Mutations in an antibody Fv against a Thermoprotei RNA-binding protein

A lysine in a short, glycine-rich loop is the most distinctive residue of the site examined here, which also takes in the end of a strand and parts of the neighbouring helices. The target is an RNA-binding protein from Thermoprotei, possibly a single domain of it, and the binder is an antibody Fv. All structures and effects on binding are model predictions, and experiments might show something different.

Target: MISLGKNEIRIGKAGLSKEVAEEIKRRLEEEGEVMVRINKNLIALGEDRKEIAKKAAELVSAELVEVRGFTFILRKSKGGEAAH

Starting design: VH: DVQLQESGPSLVKPSQTLSLTCSVTGDSVSEGNWSWIRKFPGNRLEYMGYVFYNGKAAYNPSLKSRISITRDTSKNQYYLDLNSVTTEDTATYYCANLDNGYWGQGTLVTVSA VL: DIVLTQSPATLSVTPGNSVSLSCRASQSIEDNLHWYQQKSHESPRLLIKYASTLQSGIPSRFRGRGRGTRFRLSINSVETEDFGMYFCQQDDNVFDTFGGGTKLEIK

Backbone model:
Amino acid sequence: MISLGKNEIRIGKAGLSKEVAEEIKRRLEEEGEVMVRINKNLIALGEDRKEIAKKAAELVSAELVEVRGFTFILRKSKGGEAAH
Amino acid sequence: DVQLQESGPSLVKPSQTLSLTCSVTGDSVSEGNWSWIRKFPGNRLEYMGYVFYNGKAAYNPSLKSRISITRDTSKNQYYLDLNSVTTEDTATYYCANLDNGYWGQGTLVTVSA
Amino acid sequence: DIVLTQSPATLSVTPGNSVSLSCRASQSIEDNLHWYQQKSHESPRLLIKYASTLQSGIPSRFRGRGRGTRFRLSINSVETEDFGMYFCQQDDNVFDTFGGGTKLEIK
Repeated sequence: MISLGKNEIRIGKAGLSKEVAEEIKRRLEEEGEVMVRINKNLIALGEDRKEIAKKAAELVSAELVEVRGFTFILRKSKGGEAAH
Repeated sequence: DVQLQESGPSLVKPSQTLSLTCSVTGDSVSEGNWSWIRKFPGNRLEYMGYVFYNGKAAYNPSLKSRISITRDTSKNQYYLDLNSVTTEDTATYYCANLDNGYWGQGTLVTVSA
Repeated sequence: DIVLTQSPATLSVTPGNSVSLSCRASQSIEDNLHWYQQKSHESPRLLIKYASTLQSGIPSRFRGRGRGTRFRLSINSVETEDFGMYFCQQDDNVFDTFGGGTKLEIK
């Protein structure tokens, strides 16, 4: 089951800050999977949705499951590094 | 702990350029979103603009040709330049990282002949 | 430009009573509405992110709600340290804006 809107972690104009990364890591430990939303204002500044999603997966050592619109899903890697 | 500290002149003459520095400790200005906000007499806040982690800046349209926000990542500082000031630019100026709720203490700048 | 209209401009309350502050946006900003407190001679302090997310260190008597164009900040059982200015701020588009503020003062 994927998270609904109010359980999303947000990436705003600050980008992939250390605070956001720590929140993602905590959520992955607790729930195994997290939905992340990229705010429109960040994309308007020239960032690429797929590149942000890839960077997030690498930064927290998680599997990037899906990129859809302005959201992506990260899943806790099993038994080792599996981020792509 | 993240700390932001404004520095610069407290008095500027009309038509001059107001230049302020924000010194940041505990976080890097090369990451995140770094803003300048001012509070006018009467407690009205105005968002002036910001510089992003990618070096791009965005400005309040009401200030657009007068304002410049830049950074120096080696000094971990970012800057406000506001050209052609008038007495209406008298305000307390804050540097801030709004996404995380970090603000400097503010510096009062008076524009007076 | 997204205009945030706060009401009332001034709210007088006896400590111990509860209050609700309003912020209305000129267009939908989803939940991209944040609340700040500013006491005299202090910097603004972030209370609530994304309409309803209470920030670390903020007392649980503060509660935010709303989505779209209508938002409220509630303070249950106001304490003397709560008096001051309250601002809403939006970051739905590239450029942020602030509301005009509500002054919370002792009755």

Binder residues carry the prefix H: or L: for the heavy or light chain, and target residues have no prefix. Numbering is sequential along each chain.

The loop lysine is K13. In the starting design it forms a salt bridge with L:D96 and lies against H:N33, H:Y50 and H:F52. Nearby, R10 pairs with L:D31 and rests against L:Y50, while H:D99 hydrogen-bonds to the backbone of A14. Each mutant is made from the running best and compared with it.

1. H:E31Q/H:N97Q is predicted to boost binding and becomes the running best. Position H:31 in CDR-H1 makes no lasting contact as either residue, and H:Q97 in CDR-H3 only grazes A14. The clearer changes are nearby: H:D99 gains contact with G12 and a hydrogen bond to the K13 backbone, and H:Y102 reaches E19. The benefit may therefore be indirect, and it cannot be assigned to either mutation.

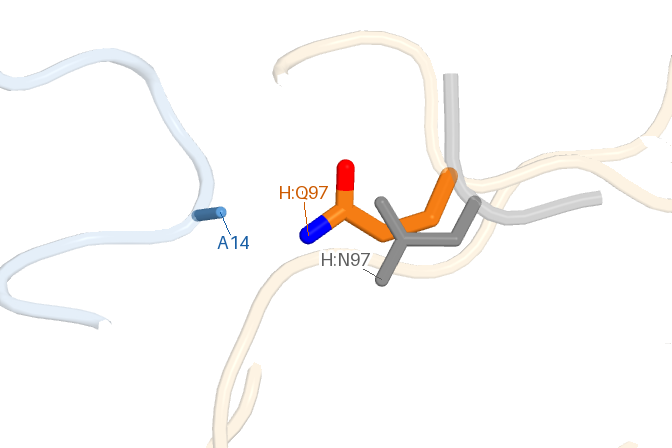
H:N97Q beside A14, with the old side chain in gray, the new one in orange and the target in blue. Dashes in these pictures mark polar contacts in a single prediction; the description keeps to bonds found in a majority of the models.

2. H:Y102T/L:D31E scores below the running best. In CDR-L1, the longer L:E31 keeps the salt bridge to R10. In CDR-H3, however, H:Y102 lies against E19 and hydrogen-bonds to it, and the much shorter threonine does neither. H:D99 also loses its hold on G12 and the K13 backbone. These heavy-chain losses are the likelier cause.

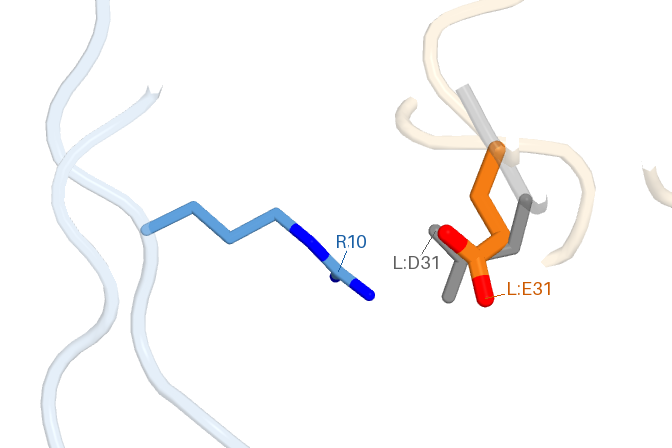
L:D31E next to R10.

3. H:N33T/H:F52Y is predicted to weaken binding greatly. In the running best, H:N33 in CDR-H1 touches K13, and H:F52 in CDR-H2 lies across L42, L45 and E47. The mutant yields no reliable model of the complex, so it is unclear whether the branched threonine, the added hydroxyl or both are responsible.

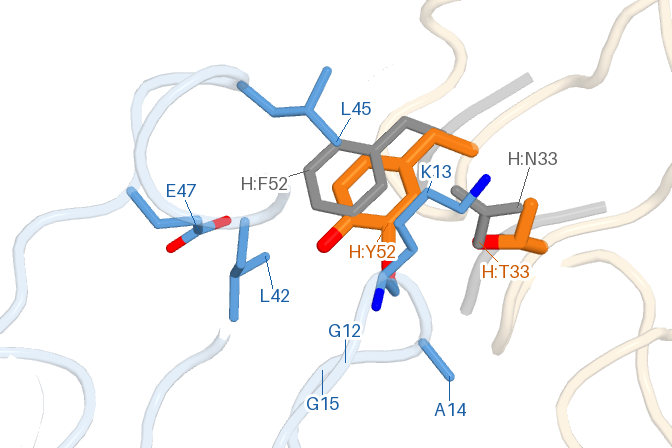
H:F52Y and H:N33T with G12 to G15, L42, L45 and E47.

4. A large loss of binding is predicted for H:F52L/L:Y50V. Both mutations exchange an aromatic ring for a smaller aliphatic group, one facing L42, L45 and E47, the other facing R10 from CDR-L2. A flat ring suits an arginine side chain, and valine may be a poor substitute, but the Fv cannot be placed with enough confidence to check this.

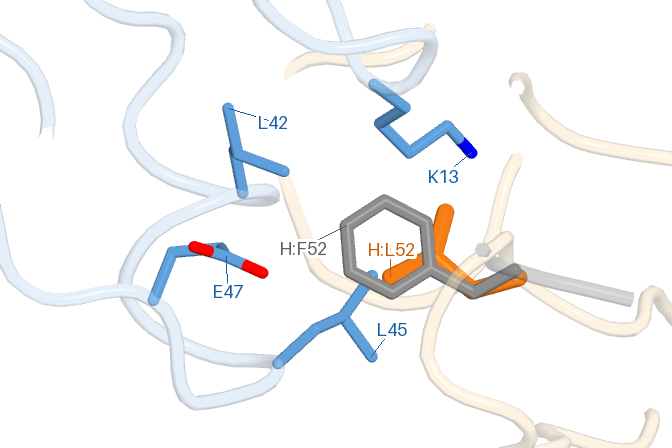
H:F52L with K13, L42, L45 and E47.

5. H:G32N/H:D99I is predicted to diminish binding. Where the CDR-H1 glycine only brushes K13 and A14, H:N32 leans on A14 and hydrogen-bonds to S17 and E19. In CDR-H3, isoleucine cannot reproduce the hydrogen bonds from H:D99 to the backbone of K13 and A14, and it scarcely reaches the loop. A carboxylate is well suited to exposed backbone amides, and its loss plausibly outweighs the new bonds.

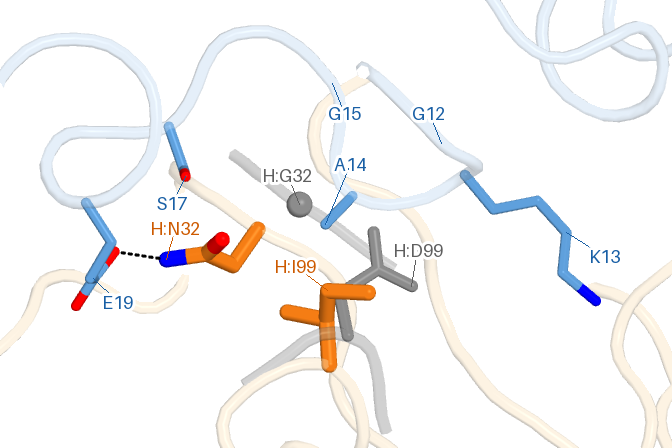
H:D99I and H:G32N with G12 to G15, S17 and E19.

6. H:F52L/L:Y50I scores far below the running best. As in mutant 4, the rings facing the L42 and L45 patch and R10 are both removed, and no dependable complex emerges. The slightly larger isoleucine at L:50 does not rescue the combination. Because both mutants contain H:F52L, the two positions cannot be judged separately.

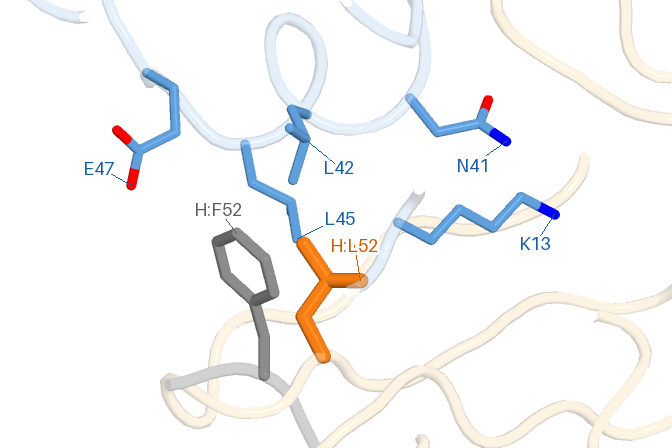
H:F52L with K13, N41, L42, L45 and E47.

7. H:D27Q/H:F52N is predicted to strengthen binding greatly and becomes the running best. In CDR-H1, H:D27 sits close to the like charge of E19, whereas neutral H:Q27 hydrogen-bonds to E19 and lies along K18. H:N52 gives up the phenylalanine's leucine contacts and hydrogen-bonds to E47, as H:Y53 lets go of that residue. The Fv also shifts, bringing H:Q31 against S17 and K18 and into a hydrogen bond with the L16 backbone. Relief of repulsion and amide donors facing both glutamates probably contribute, though neither mutation is tested alone.

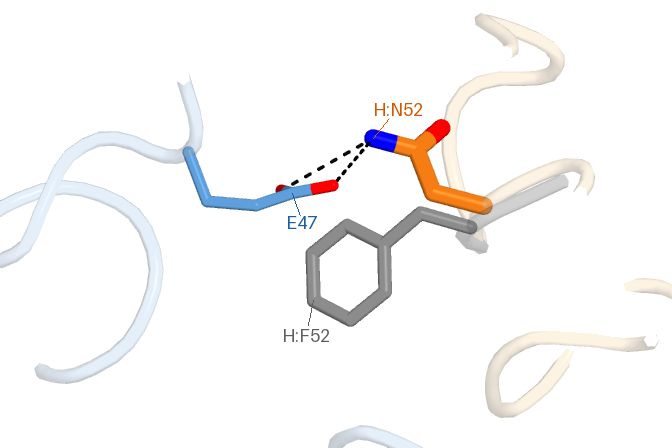
H:F52N at E47, with the earlier binder overlaid on the mutant's pose.

8. The CDR-L3 pair L:V94L/L:D96S is predicted to be very harmful. Leucine extends a marginal contact with N41 to cover N41, A44 and L45, and its backbone hydrogen-bonds to N41. Serine, however, loses both the salt bridge to K13 and the hydrogen bond to N41 that L:D96 provides. The Fv moves, and H:Q27 comes away from K18 and E19. Extra hydrophobic contact apparently cannot make up for removing the lysine's counter-charge.

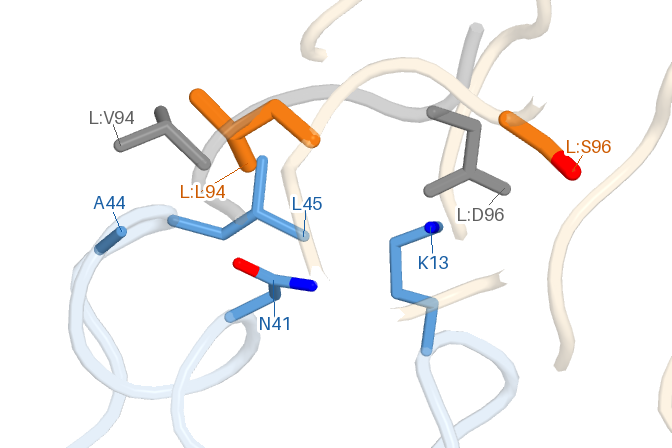
L:V94L and L:D96S with K13, N41, A44 and L45.

9. H:Q27R/H:G32N ranks far below the running best in the predictions. H:R27 forms a salt bridge with E19 but lacks the glutamine's contact with K18, whose positive charge may also disfavor it. H:N32 presses on S17, which the glycine only skims, and neighbouring H:Q31 loses its contacts with L16, S17 and K18. A side chain at H:32 may keep CDR-H1 from lying in its previous position.

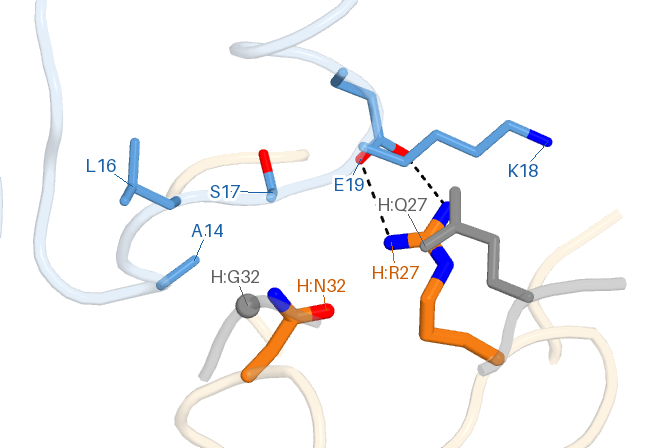
H:Q27R and H:G32N with A14 and L16 to E19.

10. H:G32P/L:N32D is predicted to diminish binding sharply. Both original residues lie at the margin of contact, H:G32 by A14, L16 and S17, and L:N32 in CDR-L1 by R10 and N39. Proline restricts the backbone and removes its amide hydrogen, while aspartate adds charge to an already acidic loop. Either could matter, but the modelled complex is too uncertain to tell.

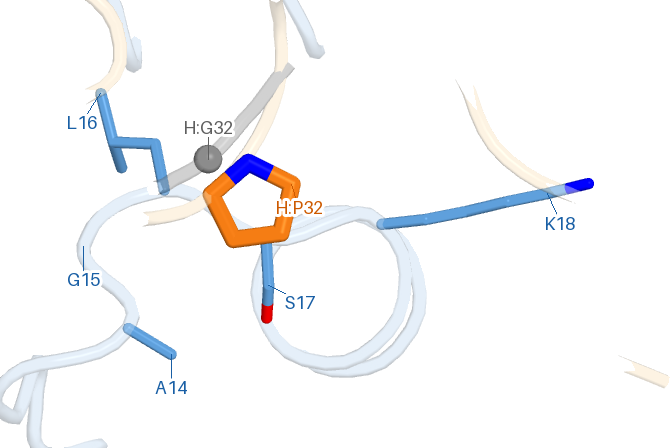
H:G32P with A14 to K18, the mutant overlaid on the earlier design's pose.

11. For L:N32E/L:D92Y, the prediction is much weaker binding. Glutamate puts an acid near R10 and N39, and tyrosine removes the CDR-L3 carboxylate that pairs with K40. No trustworthy binding mode is found. The lost salt bridge is one candidate cause, and the acid at L:32, a feature shared with mutant 10, is another.

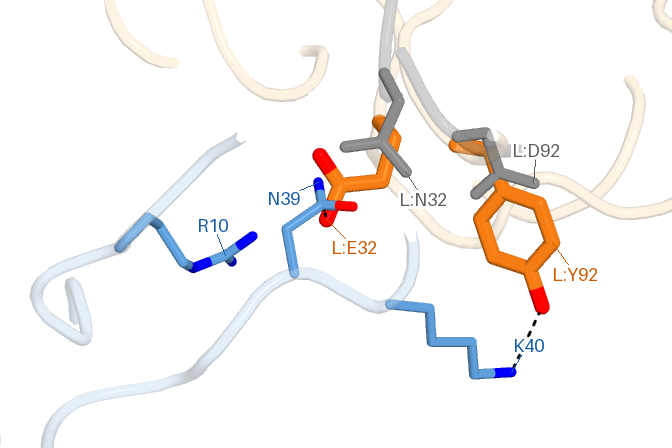
L:D92Y and L:N32E with R10, N39 and K40.

12. L:Y50W/L:D91N is predicted to be harmful. Tryptophan rests against R10 as tyrosine does. In CDR-L3, L:N91 retains the backbone hydrogen bonds to N39 and N41 but loses the side-chain bond that aspartate makes to N39. That bond, or the negative charge in this basic region, may explain the difference, although a cost from the larger ring is not excluded.

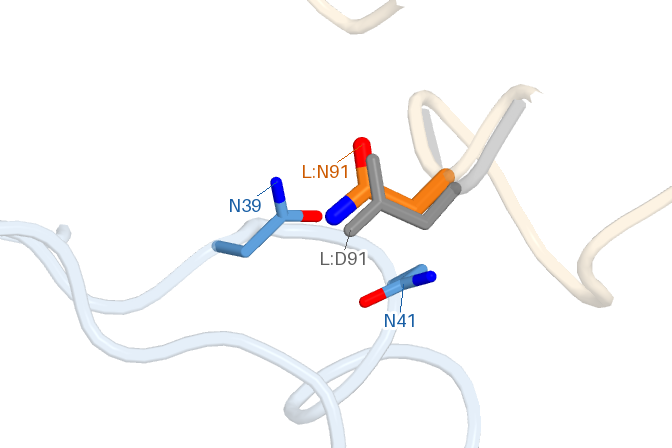
L:D91N with N39 and N41.

13. H:Q31W/H:G32I is predicted to weaken binding substantially. Tryptophan keeps a hydrogen bond to L16, now backbone to backbone, but trades the glutamine's contacts at S17 and K18 for E51 and K55 on a helix. Isoleucine lies against L16 and S17, which the glycine only grazes, and H:Q27 loses K18 and E19. The added bulk seems to displace CDR-H1.

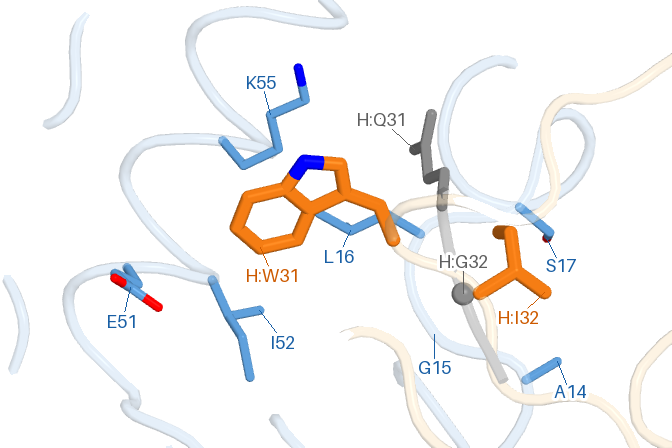
H:Q31W and H:G32I with A14 to S17, E51, I52 and K55, the earlier binder overlaid on the mutant's pose.

14. H:N33D/H:Y50W scores far below the running best. H:N33 hydrogen-bonds to the backbone at K13 and A14, whereas aspartate merely touches these residues, despite a charge that complements the lysine. In CDR-H2, tryptophan keeps the tyrosine's contacts with K13 and L45 but loses L42 and the hydrogen bond to E47. The Fv shifts, and H:Q27 loses its partners. Specific hydrogen bonds appear to matter more here than added charge or ring area.

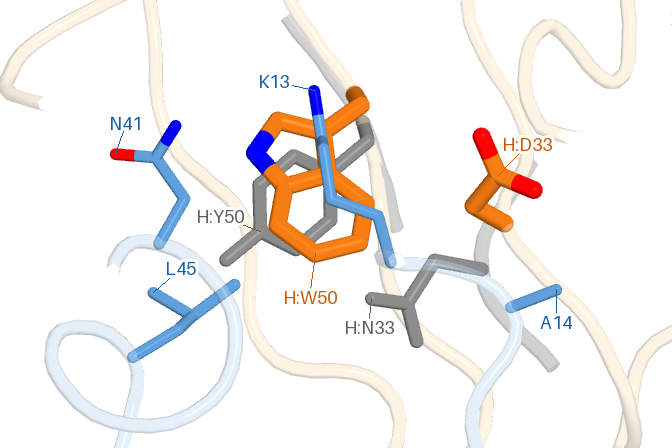
H:Y50W and H:N33D with K13, A14, N41 and L45, the earlier binder overlaid on the mutant's pose.

15. H:K56R/L:F95P is predicted to be helpful and becomes the running best. Neither lysine nor arginine at H:56 in CDR-H2 engages the target, and proline gives up the contact of L:F95 with L45, so the direct contacts do not explain the gain. Elsewhere, H:Q31 bonds to the S17 backbone, H:G32 forms a backbone-to-backbone bond with L16, and L:D91 meets K13. Proline may favor a CDR-L3 shape that seats the Fv better.

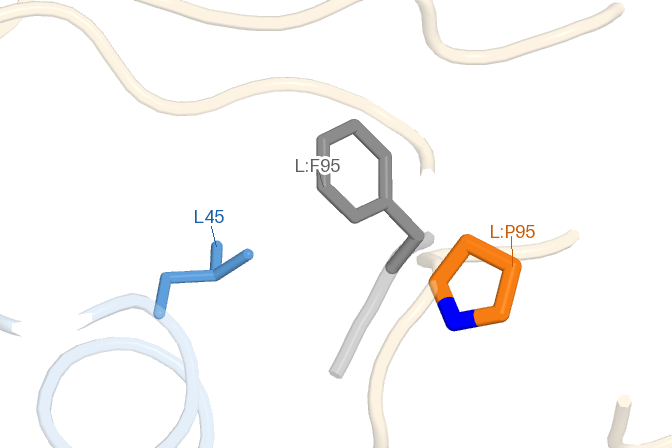
L:F95P near L45.

16. L:S52K/L:D92E is predicted to be harmless, with about the same binding as the running best, which is retained. Position L:52 in CDR-L2 stays clear of the target as serine or lysine. L:E92 preserves the salt bridge to K40 and adds some side-chain contact with it. The flexible lysine seems to accept an acid of either length.

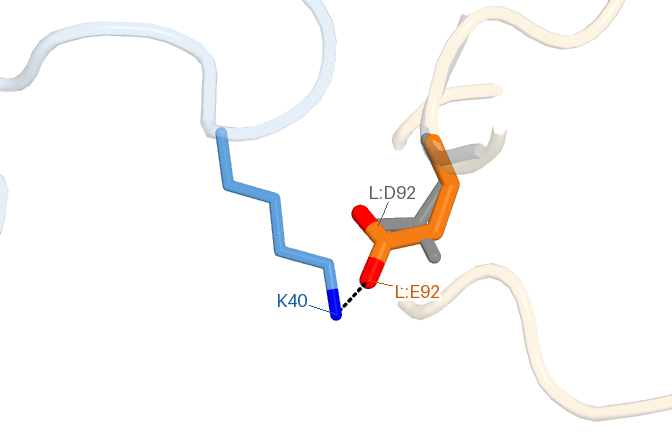
L:D92E next to K40.

17. H:Q31E/L:D92E leaves predicted binding essentially unchanged and is not carried forward. L:E92 again pairs with K40. H:E31 keeps contact with K18 but loses L59, S17 and the glutamine's backbone hydrogen bonds at L16 and S17. Attraction to K18 may compensate, or those contacts may contribute little.

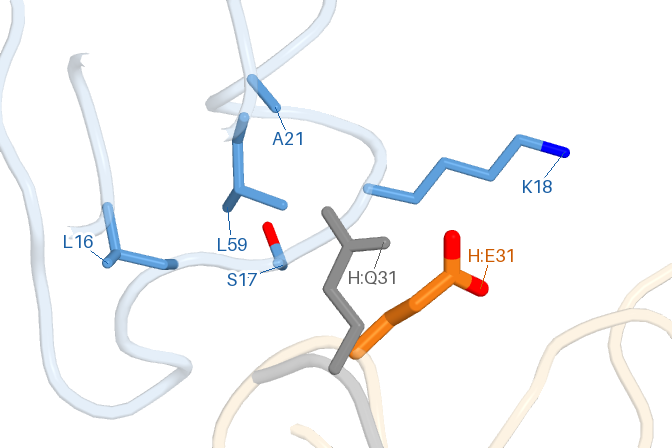
H:Q31E with L16, S17, K18, A21 and L59.

The best design overall is mutant 15, which carries H:D27Q/H:E31Q/H:F52N/H:K56R/H:N97Q/L:F95P. It scores far above the starting design, and its interface is predicted with confidence.

Final design: VH: DVQLQESGPSLVKPSQTLSLTCSVTGQSVSQGNWSWIRKFPGNRLEYMGYVNYNGRAAYNPSLKSRISITRDTSKNQYYLDLNSVTTEDTATYYCAQLDNGYWGQGTLVTVSA VL: DIVLTQSPATLSVTPGNSVSLSCRASQSIEDNLHWYQQKSHESPRLLIKYASTLQSGIPSRFRGRGRGTRFRLSINSVETEDFGMYFCQQDDNVPDTFGGGTKLEIK

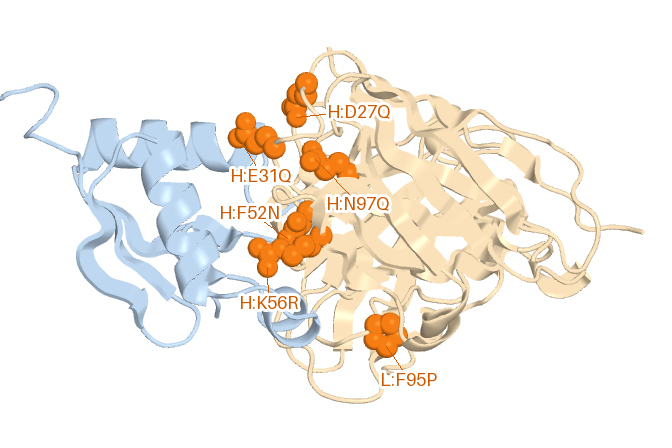
The whole final complex, with the target in pale blue, the binder in pale orange and the side chains that differ from the start as orange spheres.

The predictions favor a binder that surrounds K13 and hydrogen-bonds to the backbone of its loop. An acid at L:96 pairs with the lysine, tyrosines at H:47 and H:50 lie against it, and H:D99 and H:N33 hold the loop backbone. The other basic residues are met by acids, R10 by L:D31 with the ring of L:Y50 alongside, and K40 by aspartate or glutamate at L:92. L:D91 ties in N39 and N41.

The target's glutamates appear to suit neutral hydrogen-bond donors: H:Q27, H:N100 and H:Y102 at E19, and H:Y50 and H:N52 at E47. Between K13 and E19, the predictions favor glycine at H:32, which leaves room for CDR-H1 to lie close to L16 and S17. Proline at L:95 accompanies a gain without touching the target.

Since every mutant pairs two mutations, these assignments remain inferences. On that basis, the changes to avoid are an acid at H:27 beside E19, a side chain at H:32, an acid at L:32, a small aliphatic residue at L:50, and removal of the carboxylates at H:99, L:91, L:92 or L:96. Hydrophobic bulk added at the expense of these polar contacts is consistently predicted to weaken binding.